# Antibody Fv mutations against LSm3

Target, the U6 snRNA-associated Sm-like protein LSm3 from Brachycera: MATEEEQLSQVILPVKEPLDLIRLSLDEKVYVKMRNERELRGRLHAFDQHLNMVLGDAEETVTTVEIDEETYEEVYKTTKRTIPMLFVRGDGVILVSPPMRVG

Starting Fv: VH: QVQLQESGPGLVKPSETLSLTCTVSGFSVSDAIWSWIRQPPGKGLEWIGYIYKGEPIGFHSPLKSRVTISVDTSKNQFSLKLSSVTAADTAVYYCAKVGISILSPNQISFRASYWGQGTLVTVSS VL: DIQMTQSPSSLSASVGDRVTITCRASENINNNLAWYQQKQGKAPKLLLYAADLLEDGVPSRFSGSGSGTDYTLTISSLQPEDFATYFCQHGDGNSSTFGQGTKLEIK

Folding the sequences together gives this model.
């Protein structure tokens, strides 16, 4: 078992500037969190310094909140769709990540 | 659209240096982590090393003393040199583009997402 | 270094069968595992990564599962084009290790 110091030295991510994390995802899948409870997963074809992006085969997940008329509780509903090619405006982007496990 | 092509001599004499080049098309060699991987005939896959923007970031320990990986941005290529070869270095050599995933705060996963066709290099007199 | 051991080394199955291939790591790898398919004479092709995430263009009959040290690749309904050798792989920024491979022959 490696020590904490050895574990940190064994996991070297070659990020020299902030956009390197996104650059390393070119032609790979990315996760994009957008404003308005919208998430995207797709293959990153291109990006620029403003996080304008072109995604291929993007899966869009939109979460909305409804009130259950019987229980009066908030119910979270999700809808998903797939978009073959999607331009994403950078001003709507909250975060971008290489693929990660969520839940 | 990303295409990788290995090139180099198919025959190398023992004790000499094996030298291969991977030509990258449809993608900038500066924008990804790249790897060399080899497969002896009839055997499994053996990773050789990783490089990003001309800086090696890891090597397979048994090969480390004999391996050099480099990048030529003007030609959009990256290269492998393996010195002091023996018959044990006979293999199909692949170049690959590396994809990453963040699995947890301290777990970065590397995988080979795109591969070249491979080129057989035989070490023989 | 982390060692990856696959089982079985080879197996034969018929079209339509459910096939499972296992990969055991020498220590906990926390889902840092990829699966590759290699047809004879060709380069490997990525199938799954992060233990259970499907690469684009890979048929949904392929799936992955497992945790800790034990992981499984499942083909739910074997097709003729699935005849190949399958490799698991663990990789981080310092090293990468492949399993020895599992050869799948179709009867």

The site on LSm3 combined nonpolar residues (P14, L24, L26), charged residues in and around a helix (E17, D20, R23, D27, E28, K29), and a loop running from P98 to R101. Numbering is sequential along each chain.

No experiments were done: all structures were predicted, and each outcome was judged from the computed interface. Each mutant was made from the current lead, initially the starting Fv.

## Heavy-chain I100->L

Heavy-chain I100->L left predicted binding about the same and was not kept. Both isomers rested against target L24 and P98 from CDR-H3, suggesting that this nonpolar patch accepted either shape.

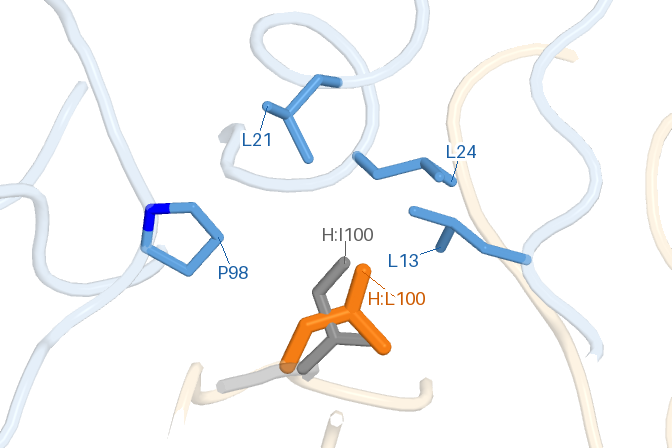
Heavy-chain I100->L, with the old side chain in gray, the new one in orange, and target L13, L21, L24 and P98 in blue. These views use one predicted model apiece and draw its polar contacts as dashes; the text counts only contacts that most of the models share.

## Heavy-chain S113->T

Heavy-chain S113->T was predicted to bind better and became the current lead. This CDR-H3 serine had hydrogen-bonded to target E28, whereas threonine found no consistent partner. Heavy-chain I108 gained contact with target L13, but heavy-chain V2 and K97 lost their hold on target L26, D27 and E28. These contacts did not readily explain the gain.

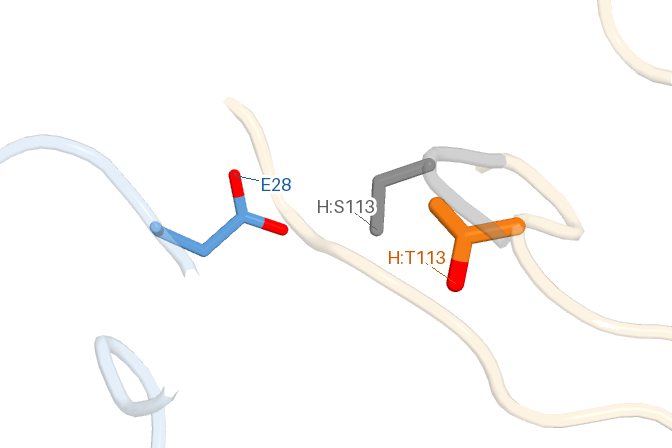
Heavy-chain S113->T beside target E28.

## Heavy-chain D31->G

Heavy-chain D31->G underperformed in silico and was dropped. In CDR-H1, aspartate had formed a salt bridge with target R23 and lain against R23 and L26. Glycine only grazed the target, so the missing charge and side-chain contact probably explained the loss.

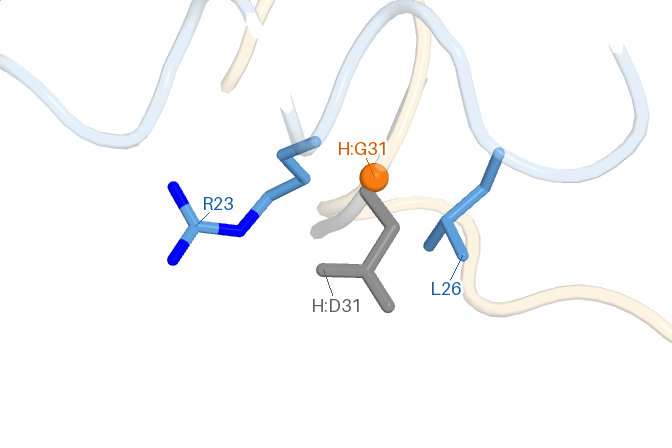
Heavy-chain D31->G with target R23 and L26.

## Heavy-chain L103->I + light-chain N31->H + D92->S

This triple mutant outperformed the current lead in silico and replaced it. In CDR-L1, histidine lay against target R101 and hydrogen-bonded to it, where asparagine had made no lasting contact. Heavy-chain residue 103 still only brushed that arginine, and light-chain residue 92 lost a faint contact with target V11.

Nearby, heavy-chain I102 gained backbone hydrogen bonds to target P99 and R101. A firmer grip on this loop plausibly helped, although no single mutation could be credited.

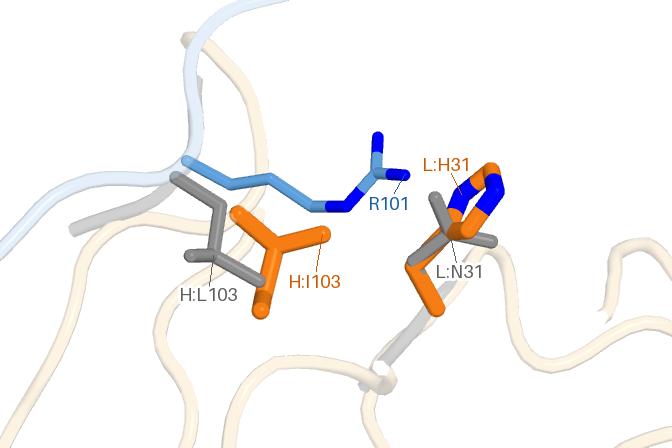
Light-chain N31->H + heavy-chain L103->I near target R101, with the old binder laid onto the new pose.

## Heavy-chain Y52->F + light-chain D52->H + S92->R

Predicted binding worsened with these mutations, and they were discarded. Phenylalanine lacked the hydroxyl that had bonded to target D20, and histidine gave up the CDR-L2 salt bridge to target R101. Arginine reached target L8, but heavy-chain I102 lost a backbone bond to target P99. The looser hold on the loop may have outweighed the new contacts.

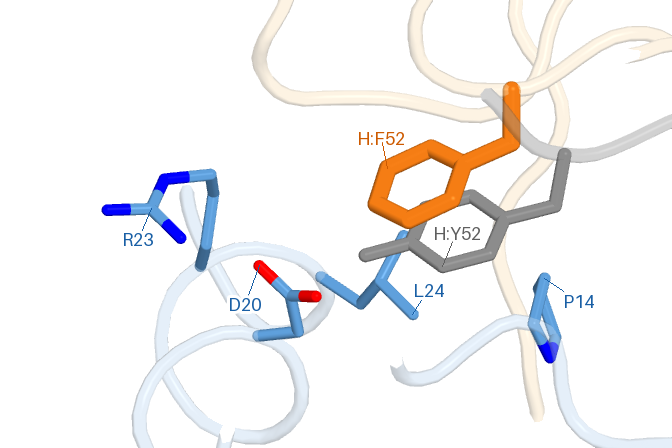
Heavy-chain Y52->F among target P14, D20, R23 and L24.

## Heavy-chain D31->Y + I102->E + light-chain L53->Y

This combination was predicted to bind far worse, so the current lead stayed. Heavy-chain Y31 lost the salt bridge to target R23. Glutamate in CDR-H3 put a charge against nonpolar target P98 and M100, and the backbone bond to P99 disappeared. Either change could have been costly, despite new contacts from light-chain Y53 to target R101 and V102.

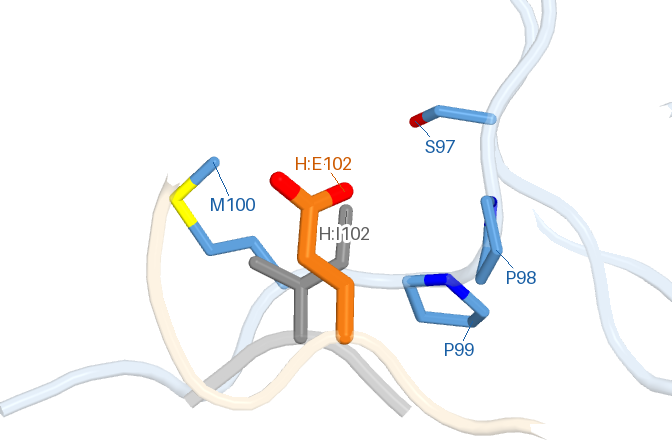
Heavy-chain I102->E alongside target S97, P98, P99 and M100.

## Heavy-chain Y52->F

Alone, heavy-chain Y52->F performed about as well as the current lead in silico and was not adopted. The CDR-H2 ring still covered target P14, D20 and L24, so its lost hydrogen bond to D20 appeared dispensable. That pointed toward the light-chain mutations as the problem in the earlier mutant containing it.

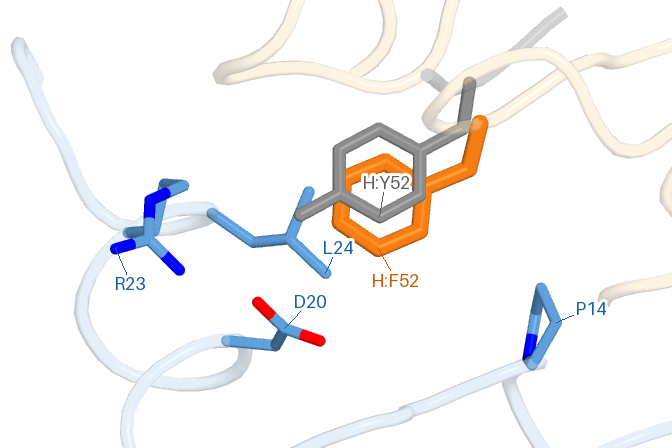
Heavy-chain Y52->F with target P14, D20, R23 and L24.

## Light-chain H31->Y

Light-chain H31->Y made no clear difference to predicted binding, and histidine stayed. Tyrosine lay against target R101 without the hydrogen bond, suggesting that ring contact with the arginine was sufficient.

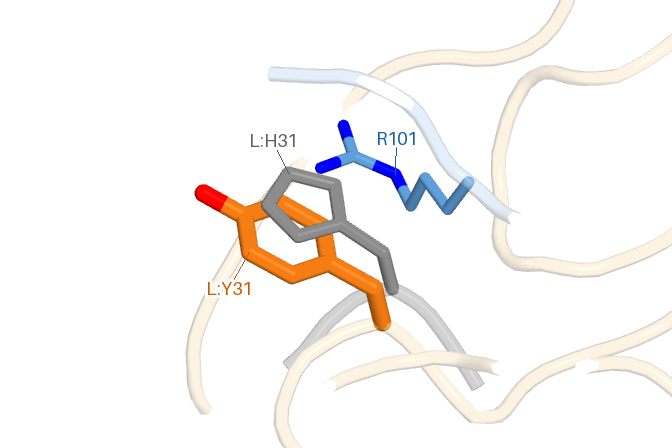
Light-chain H31->Y next to target R101.

## Heavy-chain D31->Y + Y114->K + light-chain D56->Y

Together, these mutations underperformed in silico and were set aside. Heavy-chain Y31 again lost the salt bridge to target R23, and lysine in CDR-H3 lost a hydrogen bond to target D27. Light-chain Y56 traded salt bridges with target K29 and R43 for contact with target R43 and D57. Removing acids from beside basic residues was a likely cause.

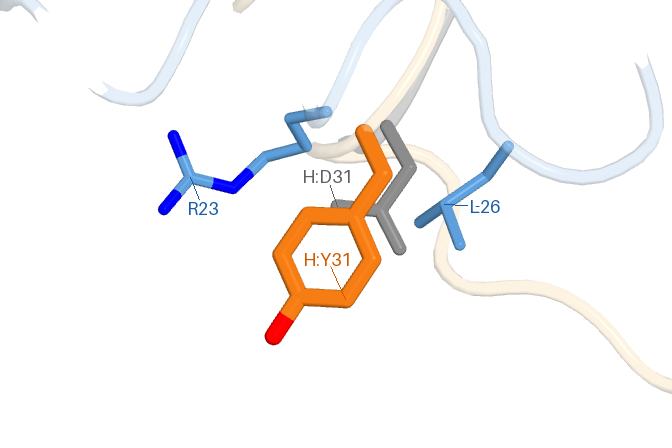
Heavy-chain D31->Y near target R23 and L26.

## Heavy-chain I57->V

Predicted binding was essentially unchanged by heavy-chain I57->V, which was not carried forward. The shorter CDR-H2 side chain still reached target P14, so isoleucine's extra carbon seemed unnecessary.

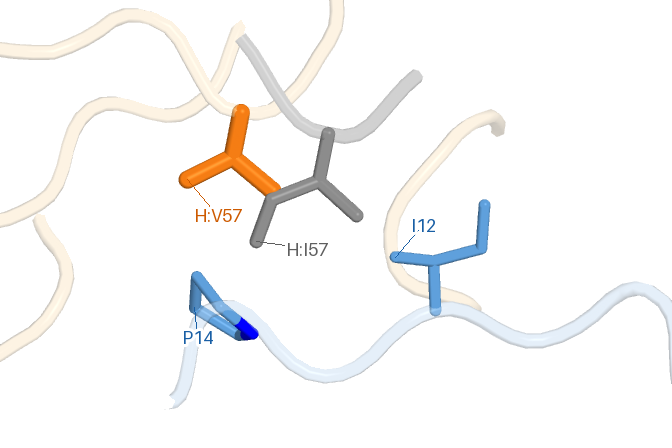
Heavy-chain I57->V with target I12 and P14.

## Heavy-chain F27->L

With heavy-chain F27->L, the Fv was predicted to bind better and became the current lead. Both side chains contacted target L26 from CDR-H1. Around them, heavy-chain V2 and K97 gained hydrogen bonds to target D27 and the L26 backbone, respectively, while heavy-chain R111 and Y114 lost polar contacts with target E28 and D27. The smaller leucine may have let its neighbors settle more favorably.

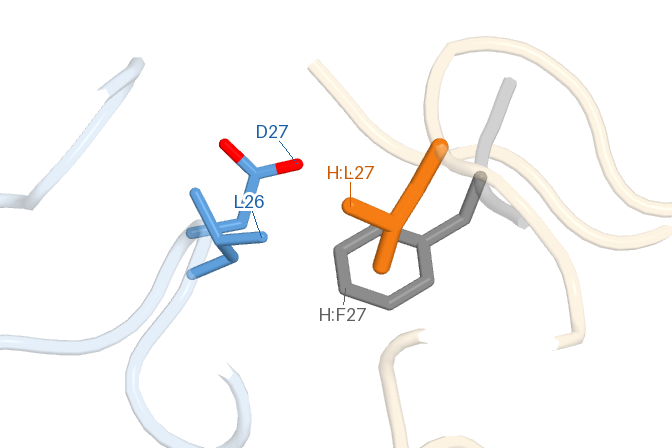
Heavy-chain F27->L beside target L26 and D27.

## Heavy-chain Y52->Q + I102->L + T113->S

This mutant roughly tied with the current lead in silico and did not replace it. Glutamine exchanged contacts with target D20 and L24 for a hydrogen bond to the P14 backbone. Leucine preserved isoleucine's nonpolar contacts and backbone bonds along the target loop. Serine hydrogen-bonded to target E28, as threonine by then also did. The mutations may have been individually neutral or offset one another.

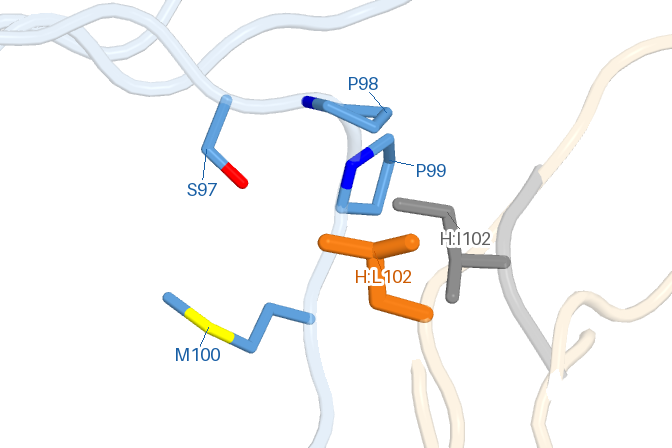
Heavy-chain I102->L alongside target S97, P98, P99 and M100.

## Heavy-chain L27->F + I103->L + light-chain H31->D

These mutations were predicted to weaken binding and were not kept. Light-chain D31 gained a salt bridge to target R101, while heavy-chain L103 made no stable contact. With phenylalanine restored, the heavy-chain V2 and K97 hydrogen bonds vanished again. That reversal plausibly contributed, leaving the value of the new salt bridge unresolved.

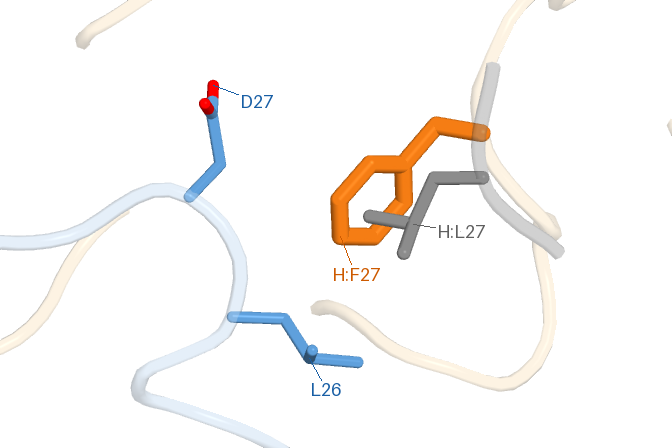
Heavy-chain L27->F with target L26 and D27.

## Heavy-chain D31->T + G99->K + light-chain D56->T

This mutant underperformed by a wide margin in silico and was discarded. It could not be placed reliably on the target, so its contacts were unknown. The threonines removed the acidic partners of target R23, K29 and R43, and lysine may have crowded CDR-H3 where glycine had sat near target E28.

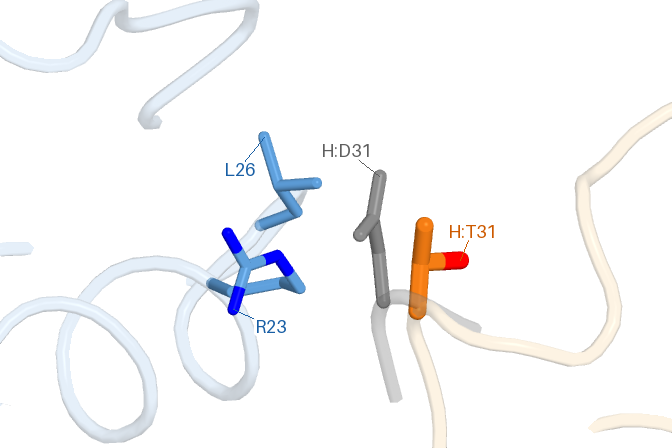
Heavy-chain D31->T with target R23 and L26.

## Light-chain D52->Y + L53->D + D56->Y

Binding was predicted to be worse for this CDR-L2 mutant, and the current lead remained. The tyrosines eliminated salt bridges to target R101, K29 and R43, with light-chain Y56 resting against target D57 instead. The new aspartate found no steady partner, suggesting that an acid's exact position mattered.

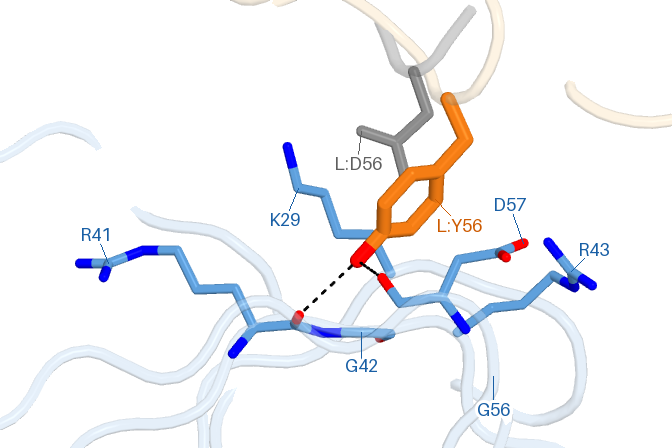
Light-chain D56->Y near target K29, R43 and D57.

## Light-chain L53->F

Light-chain L53->F was about neutral in silico and was not kept. Phenylalanine spread over target P99, M100 and R101, a stretch that leucine had only skimmed. Light-chain A50 no longer lay against that arginine, which perhaps cancelled the gain.

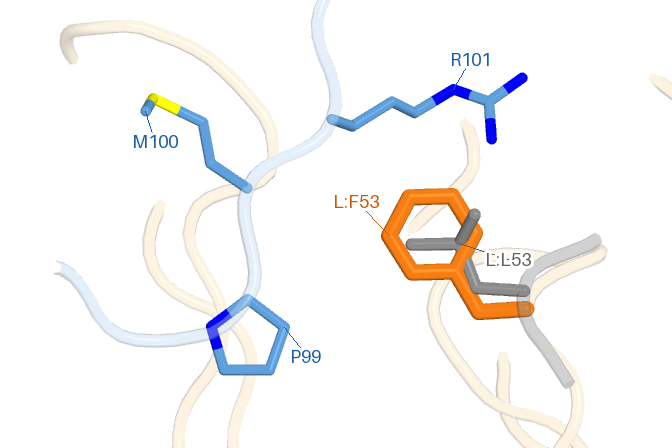
Light-chain L53->F beside target P99, M100 and R101.

## The final design

The best design carried heavy-chain F27->L + L103->I + S113->T and light-chain N31->H + D92->S. It was predicted to bind far better than the starting Fv, with moderate confidence in the modelled interface.

Final Fv: VH: QVQLQESGPGLVKPSETLSLTCTVSGLSVSDAIWSWIRQPPGKGLEWIGYIYKGEPIGFHSPLKSRVTISVDTSKNQFSLKLSSVTAADTAVYYCAKVGISIISPNQISFRATYWGQGTLVTVSS VL: DIQMTQSPSSLSASVGDRVTITCRASENINHNLAWYQQKQGKAPKLLLYAADLLEDGVPSRFSGSGSGTDYTLTISSLQPEDFATYFCQHGSGNSSTFGQGTKLEIK

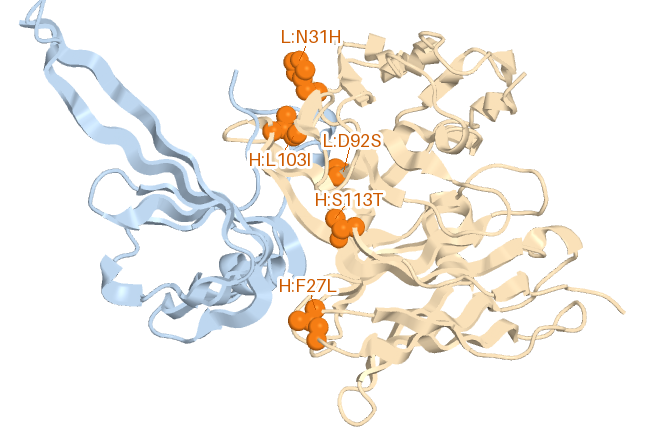
The final complex, with the target in pale blue, the binder in pale orange, and side chains that differ from the start as orange spheres.

## What LSm3 wants from a binder

The predictions favored acids facing the target's basic residues. The clearest case was heavy-chain D31 opposite target R23. Combined mutants also supported light-chain D52 opposite target R101, and light-chain D56 opposite target K29 and R43.

Along the target's P98 to R101 loop, they favored backbone pairing with CDR-H3, isoleucine or leucine at heavy-chain positions 100 and 102, and a ring at light-chain position 31. In single heavy-chain mutants, leucine was preferred to phenylalanine at position 27, and threonine to serine at 113. Heavy-chain positions 52 and 57 tolerated changes that kept contact with target P14.

The changes to avoid were replacing those aspartates and, less certainly, charging heavy-chain position 99 or 102. Extra aromatic contact at light-chain position 53 brought no predicted benefit.